Interviewer: What surface does this 84-residue minibinder cover on its target, coenzyme PQQ synthesis protein D (PqqD) from Clostridium?

The target sequence is: MNKSNDFKIKLNLNCEVIRNLEIDDADIDGEKVMMDIENGKYYALNEVGSKIWELTKDKIKINDIINVLLSEYEVGEEQCRESTMNFIERLYNDDLIKIA

The starting binder is: RRRRPRFFSDDDPDEAFILVMSLDDAADLLVTDFGVPPDLAHALVDARRQGASRAERRRYRRRFFRLQGRQNSRPVRAAMRARQ

Computed backbone of the complex, before any changes:
Amino acid sequence: MNKSNDFKIKLNLNCEVIRNLEIDDADIDGEKVMMDIENGKYYALNEVGSKIWELTKDKIKINDIINVLLSEYEVGEEQCRESTMNFIERLYNDDLIKIA
Amino acid sequence: RRRRPRFFSDDDPDEAFILVMSLDDAADLLVTDFGVPPDLAHALVDARRQGASRAERRRYRRRFFRLQGRQNSRPVRAAMRARQ
């Protein structure tokens, strides 16, 4: 088991997250696009990523994000949890979301 | 006919990101592939370099998104993906 020195902190299902207000976003053809002007980056998200991004517009517990996704998508609980956590960790590591 | 939307196909955290690129590269693509005037396409990047206020950068961000939408966003995003 490797030490994880690249993490800011460990995320878990009880963490509350909110999108970083410094990130500008827009809907283009039903998909979210996002700009990190400070770091000069541009992102576009697929449908599932866009749904998760929309859910983080207000403070929300990660477990609540997962419950919404289980109700709206054909996916098993374990896959939903693992994949959603991995995506949220990527958002966190890129400073696209914050722990509230 | 769609019964349910598809979820992520595996554990790849990058699957959700259909596009990740620099703002400079995105502006360059609008110029080279869609004929947008360079000054207009690069206005956001130029304002960022000059230390423009957050409000000013947000106005240029809206112009950037409008330019992208005016060029039919599906072909623009496809061209941007090809450059990744």

Designer: The binder's helices lie over a sheet bearing target M35, I37 and Y42. Its strand pairs with that sheet's edge at target Y42 and A44, and its opening loop reaches the helices around target V48 and F87. The structures, and every verdict on whether binding rises, falls or holds, are computed rather than measured.

Interviewer: The first swap is R61→A, in the binder's third helix, where the arginine lies against target D24 and M35. What happens?

Designer: Computed binding goes up sharply, and this becomes the running best. Alanine keeps only the D24 contact, while contacts shift along the binder's distant opening loop. Arginine may be too bulky here, though the contacts alone don't explain so large a gain.

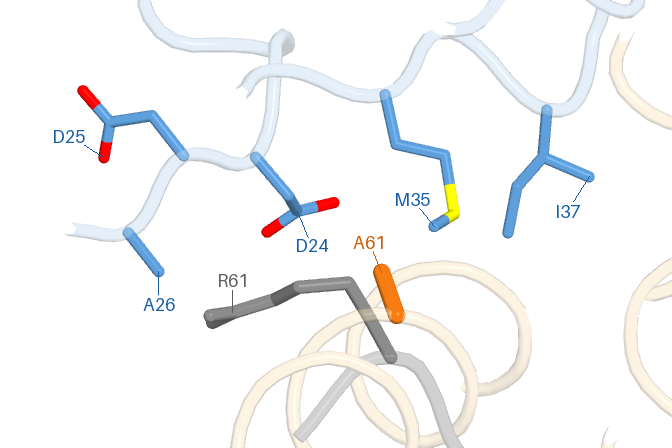
R61→A is shown with the old side chain gray, the new one orange, and target D24, M35, I37 and neighbors blue. In every panel, a dashed line is a polar contact in that particular model; the text goes by what most predictions agree on, which may be fewer bonds.

Interviewer: And F17→Q? In the running best, this loop residue pairs backbones with target N46 and touches V48, I52, S83 and F87.

Designer: The predicted effect is neutral, so F17 stays. Glutamine keeps the backbone pairing and hydrogen bonds to target S83, perhaps offsetting the lost hydrophobic contacts.

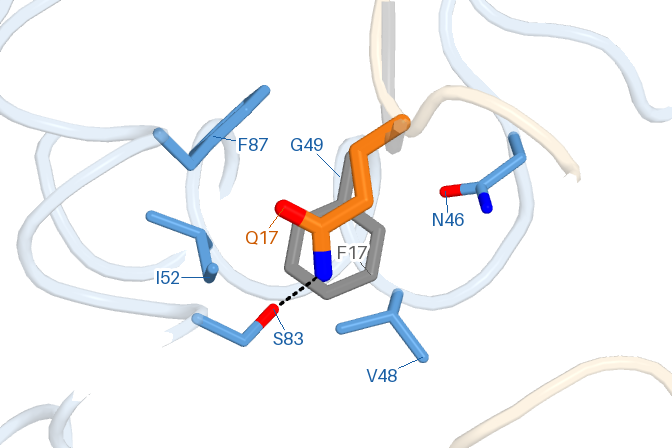
F17→Q is shown with target N46, V48, I52, S83 and F87.

Interviewer: What about N72→M, at a loop position with no lasting target contact?

Designer: Computed binding holds level, and the swap is set aside. Methionine finds no steady partner either, so its hydrophobic side chain probably goes unused.

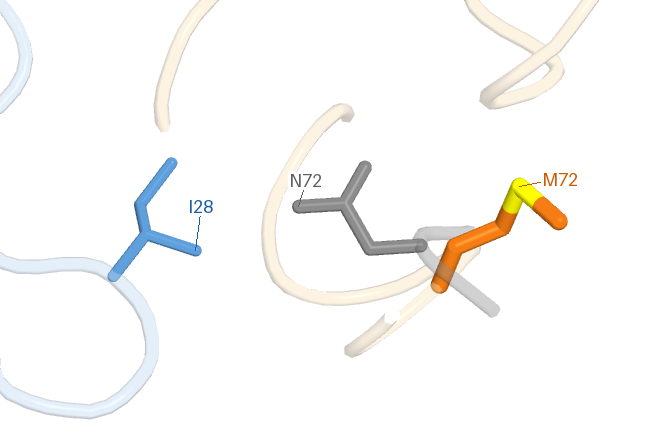
N72→M is shown near target I28.

Interviewer: Next comes A26→I + R57→H + R58→Y. Binder A26 touches target Y42, R57 touches target I37, and R58 forms a salt bridge with target D24.

Designer: The predicted effect is strongly negative, and none is kept. The binder can't be placed reliably, so its new contacts are unknown. Crowding or lost charge pairing could contribute, but no single swap can be blamed.

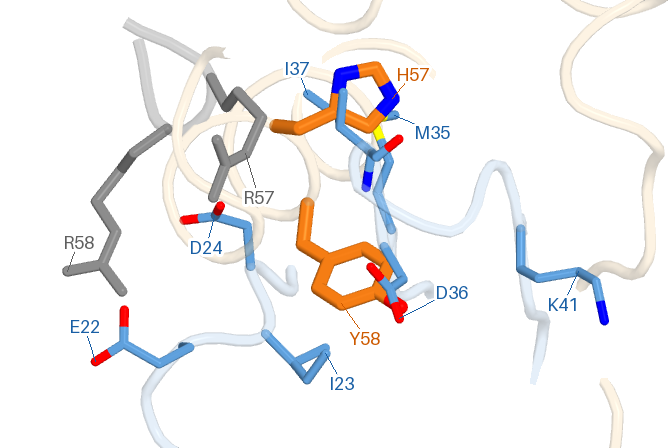
R58→Y and R57→H are laid onto the earlier design's pose, near target E22, D24, M35 and I37.

Interviewer: What does N72→G do, at that loop position without a steady partner?

Designer: It is expected to enhance affinity, and it joins the running best. Glycine only grazes target I28 and D29, while binder L23 gains contact with target K41 and Y42, and binder A61 with target M35. Since methionine changes little here, glycine's backbone freedom may be what lets the helices settle.

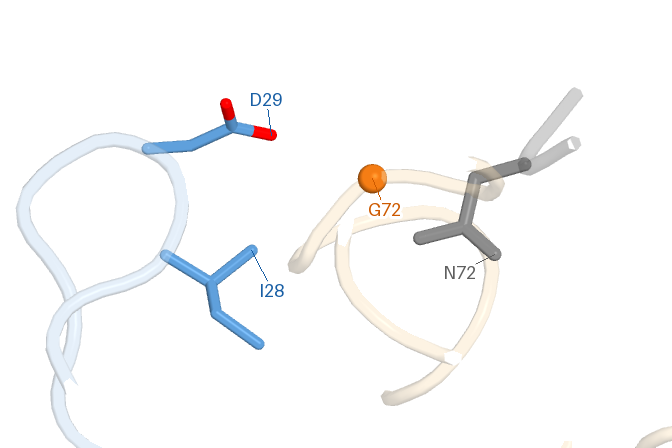
N72→G is shown near target I28 and D29, with the old binder laid onto the new pose.

Interviewer: How about V20→F + M21→V + F64→M? In the strand, V20 touches target Y43 and M21 pairs backbones with target Y42. Binder F64 rests on target M35 and Y42.

Designer: Computed binding goes down steeply, so the set is dropped. Those contacts all survive, and F20 adds target K41, but binder R48 and S73 lose hydrogen bonds to the target backbone. The new shapes may fit less well, though the cause isn't isolated.

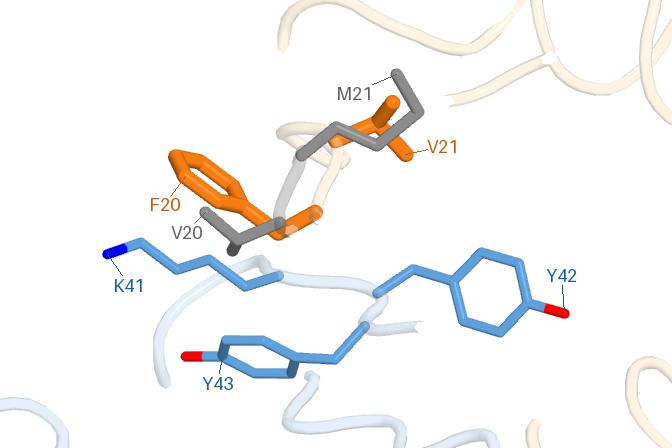
V20→F and M21→V are shown with target K41, Y42 and Y43.

Interviewer: In the third helix, Q68 touches target I28 and hydrogen bonds to Y42. What follows from Q68→L?

Designer: Affinity is expected to stay about the same, and Q68 remains. Leucine leans on target Y42, plausibly trading a hydrogen bond for comparable nonpolar contact.

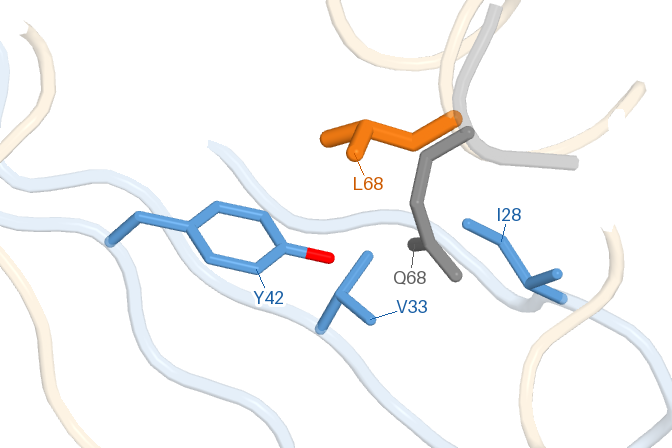
Q68→L is shown with target I28, V33 and Y42.

Interviewer: Then E15→G + F17→E + Q68→V? Binder E15 just brushes target S83, F17 sits among target N46, V48, I52 and F87, and Q68 meets target I28 and Y42.

Designer: The combination is computed to be favorable, and all three are carried forward. The backbones of G15 and E17 hydrogen bond to target N46, V68 touches target I28 and Y42, and binder F7 gains a backbone pairing with target E74. The loop may seat better despite losing the aromatic ring, but the credit belongs to the set.

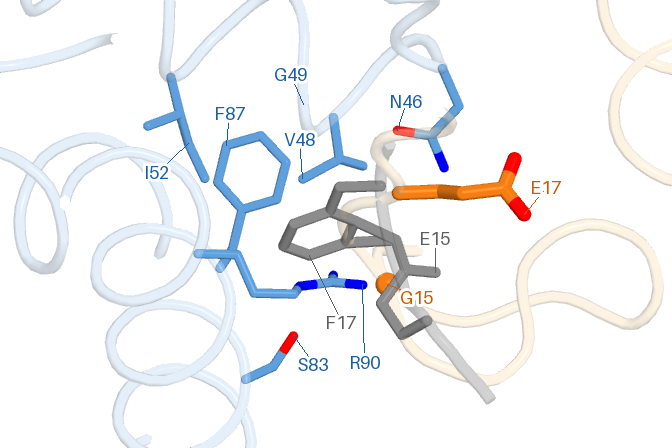
F17→E and E15→G are shown with target N46, V48, S83, F87 and R90.

Interviewer: R54, in the third helix, has a salt bridge to target E22. What about R54→L?

Designer: Computed binding hardly moves, so R54 stays. Leucine makes no lasting contact, which suggests the bridge contributes little, as is common for charge pairs exposed to water.

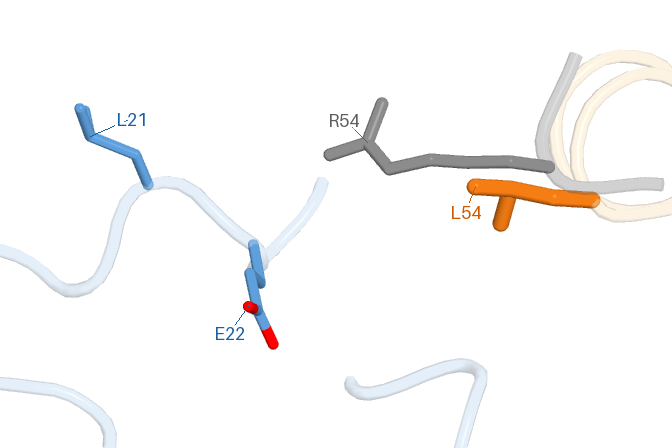
R54→L is shown with target L21 and E22.

Interviewer: And R58→H, a turn along, where the arginine pairs with the charge of target D24?

Designer: That is computed to be neutral and isn't kept. Histidine touches and hydrogen bonds to the same aspartate, apparently an adequate substitute.

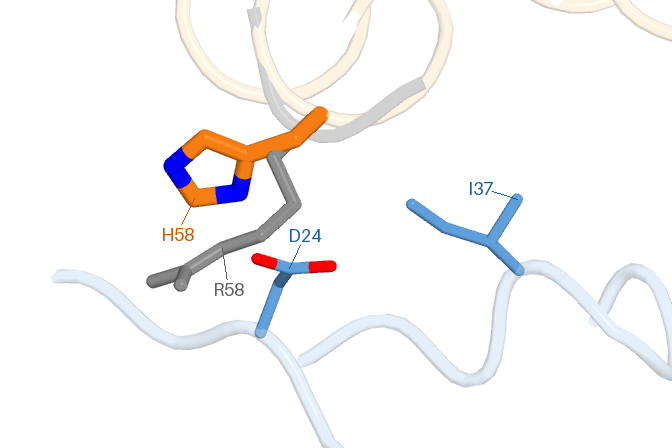
R58→H is shown with target D24 and I37.

Interviewer: R63→D reverses a charge on that helix, at a position with no steady target contact. What is the result?

Designer: No real change in affinity is predicted, and the running best stands. Aspartate also stays clear of the target, probably too far away for its charge to matter.

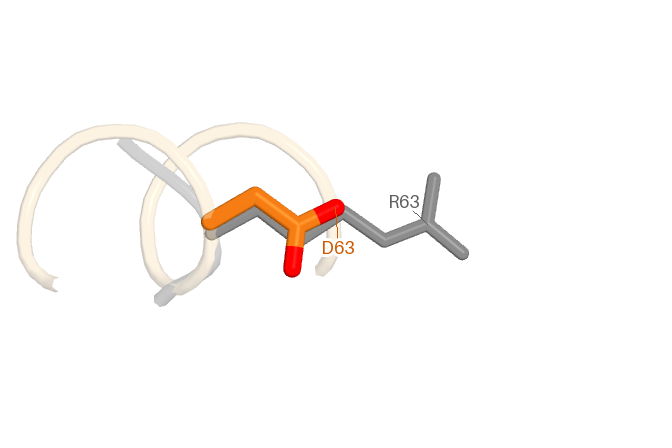
R63→D is shown with no target residue close enough to draw.

Interviewer: The next round is R57→E + F64→W + M80→F. The old residues touch, respectively, target I37, target M35 and Y42, and target Y42 and A44.

Designer: Together they are expected to reduce affinity, and they are left behind. Each keeps its partners, but binder A26 loses target Y42. Larger rings may crowd that tyrosine, or the glutamate may be repelled by nearby target acids. This round can't separate those ideas.

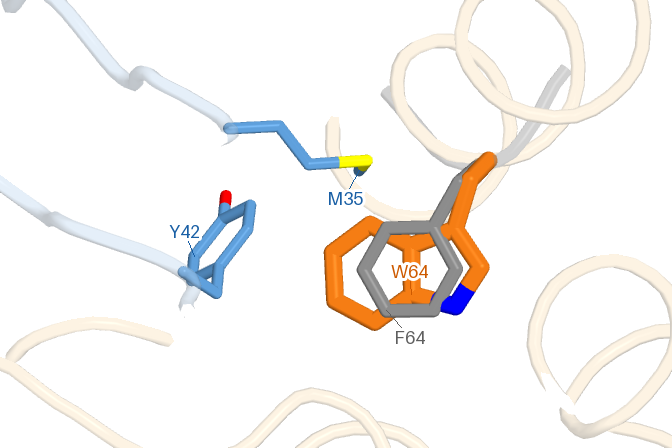
F64→W is shown with target M35 and Y42.

Interviewer: What about S73→A, in the fourth helix? The serine has hydrogen bonds with target I28, D29 and E31.

Designer: Computed binding is essentially unchanged, and serine stays. Alanine still touches target I28 but makes none of those bonds, so they may be worth little more than bonds to water.

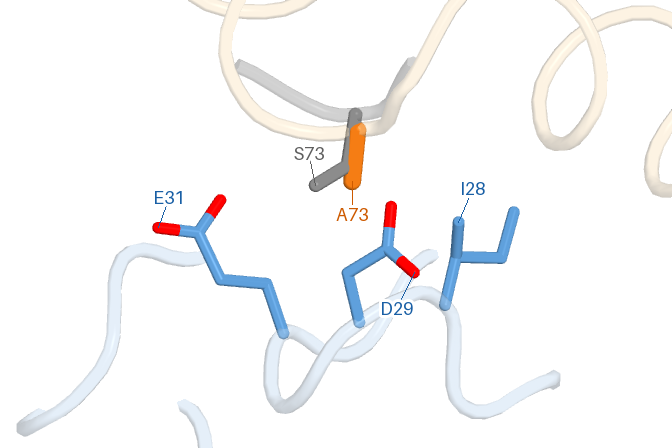
S73→A is shown with target I28, D29 and E31.

Interviewer: And L44→N, where the second helix meets target M35?

Designer: The predicted effect is negligible, so L44 remains. Asparagine loses that contact, but binder Y60 now reaches target M35 and I37, which may compensate.

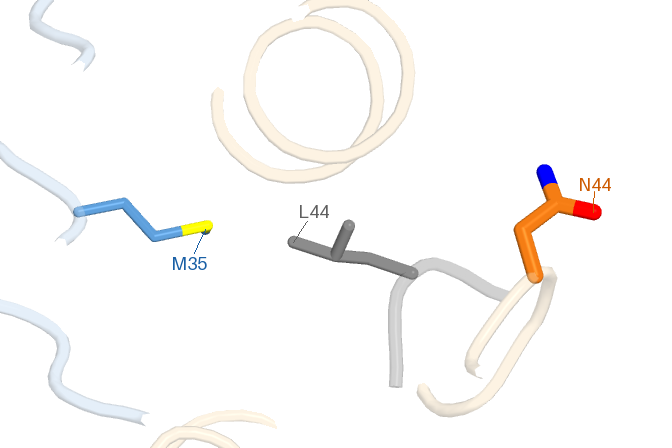
L44→N is shown with target M35.

Interviewer: Back in the opening loop, D12 hydrogen bonds to target N46. How does D12→M fare?

Designer: It is expected to leave affinity much as it is, and isn't adopted. Methionine only skims target N46, E47 and V48, so the aspartate's bond seems dispensable.

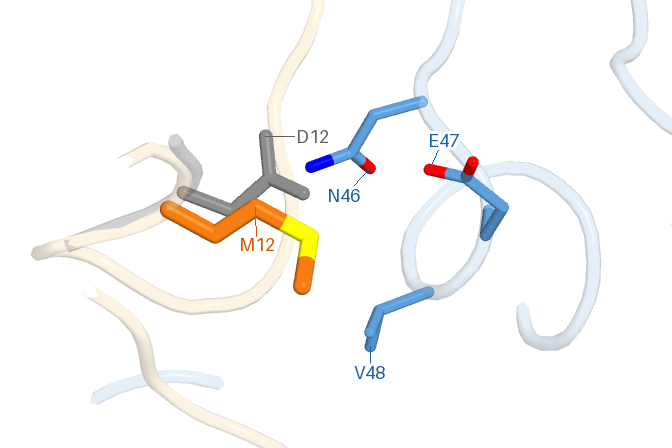
D12→M is shown with target N46, E47 and V48.

Interviewer: Now F8→Y + E17→Q + L23→Q. Binder F8 touches target V75, Q79 and S83, and E17 pairs with target N46. L23, in the first helix, lies against target M35, G40 and K41.

Designer: This is computed to be highly unfavorable, and the set is discarded. Y8 retains only target V75, while Q23 keeps a backbone bond to target G40 but leaves M35, as does binder L44. Q17 preserves the glutamate's contacts. Added polarity at two hydrophobic sites is a plausible cause, though neither swap appears alone.

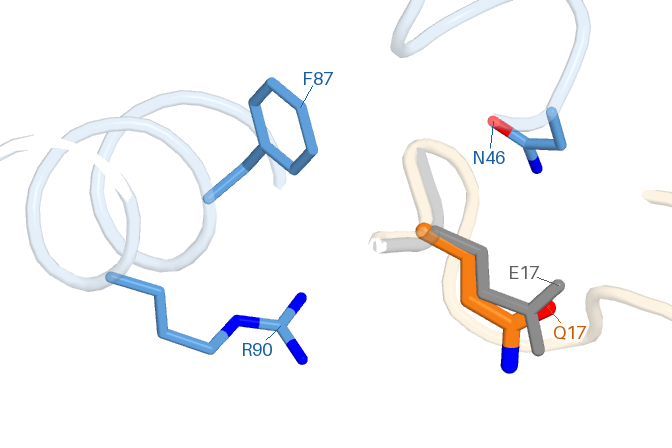
E17→Q is shown with target N46, F87 and R90.

Interviewer: What of P5→K? This loop proline rests against target Y73 and pairs backbones with E74.

Designer: Computed binding stays level, and proline is retained. Lysine adds a salt bridge to target E47 and a backbone bond to E72. Meanwhile binder F7 loses its bond to target E74 and binder F8 leaves target S83, so gains and losses may cancel.

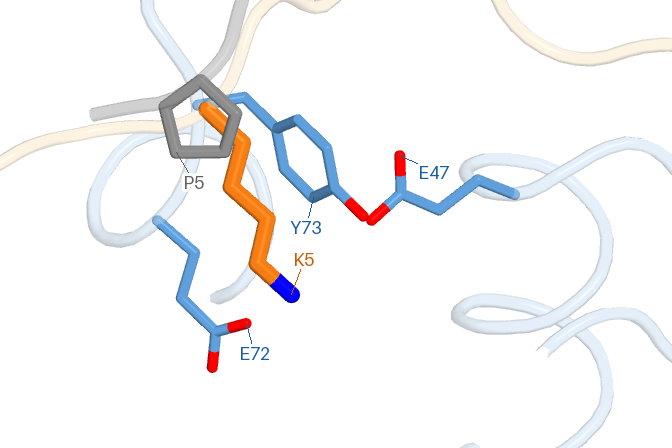
P5→K is shown with target E47, E72 and Y73.

Interviewer: And A16→T + R48→Q + F64→I? Binder A16 touches target V48 and F87, R48 bonds to the backbone of target I37 and E38, and F64 covers target M35 and Y42.

Designer: The predicted effect is negative, so the running best holds. T16 adds a hydrogen bond to target S83, but Q48 loses target E38, I64 loses target Y42, and binder A61 comes away from target M35 and I37. Looser coverage of the sheet may outweigh the new bond.

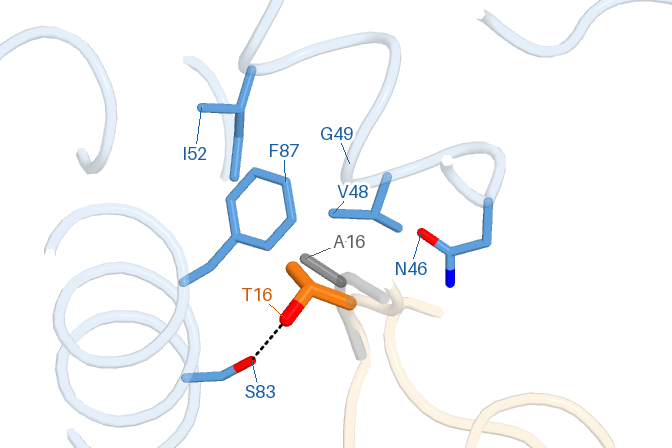
A16→T is shown with target V48, I52, S83 and F87.

Interviewer: What happens with M21→E, where the binder's strand pairs with the backbone of target Y42?

Designer: Computed binding goes down by a large margin, and M21 stays. The pairing gives way to a backbone hydrogen bond with target K41, and the opening loop loses contacts too. Glutamate is charged and less inclined to form strands, so it may unsettle the shared sheet.

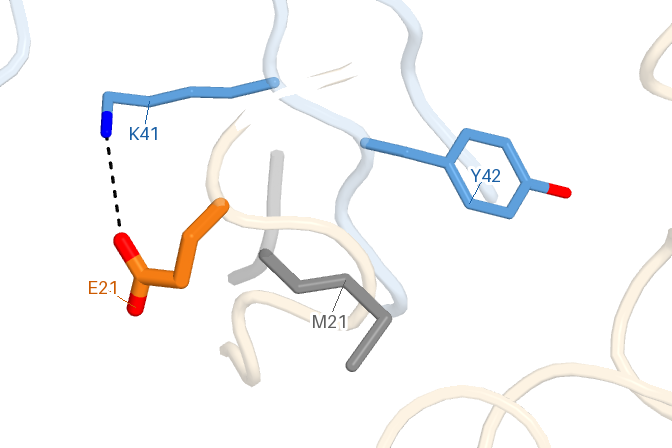
M21→E is shown with target K41 and Y42.

Interviewer: Which design is best overall?

Designer: The one carrying E15→G + F17→E + R61→A + Q68→V + N72→G. It is predicted to bind far better than the start, with a confidently modelled interface.

Its sequence is: RRRRPRFFSDDDPDGAEILVMSLDDAADLLVTDFGVPPDLAHALVDARRQGASRAERRRYARRFFRLVGRQGSRPVRAAMRARQ

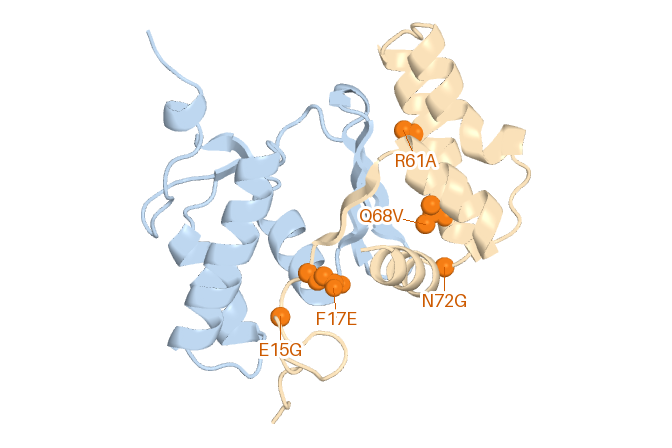
The final complex is shown with the target pale blue, the binder pale orange, and side chains that differ from the start as orange spheres.

Interviewer: So what does this target want from a binder?

Designer: The predictions favor backbone pairing flanked by hydrophobic contact. Binder positions 17, 19, 21 and 23 pair with target N46, A44, Y42 and G40. Position 17 accepts aromatic or polar side chains, whereas 21 does much better with methionine than glutamate. On one side, binder F7, F8, A16 and I18 offer nonpolar groups to the target's helices. On the other, binder L23, F64, F65, V68 and M80 cover the patch around target M35 and Y42. The case for those flanking residues rests on modelled contacts and combined swaps.

Single swaps support a small side chain at binder 61 and glycine at 72. The polar contacts of binder D12, R54 and S73 each appear expendable. The predictions argue against glutamate at 21 and, less certainly because the swaps come in groups, against adding polarity at 8 and 23, replacing F64, or altering 26, 57 and 58 together.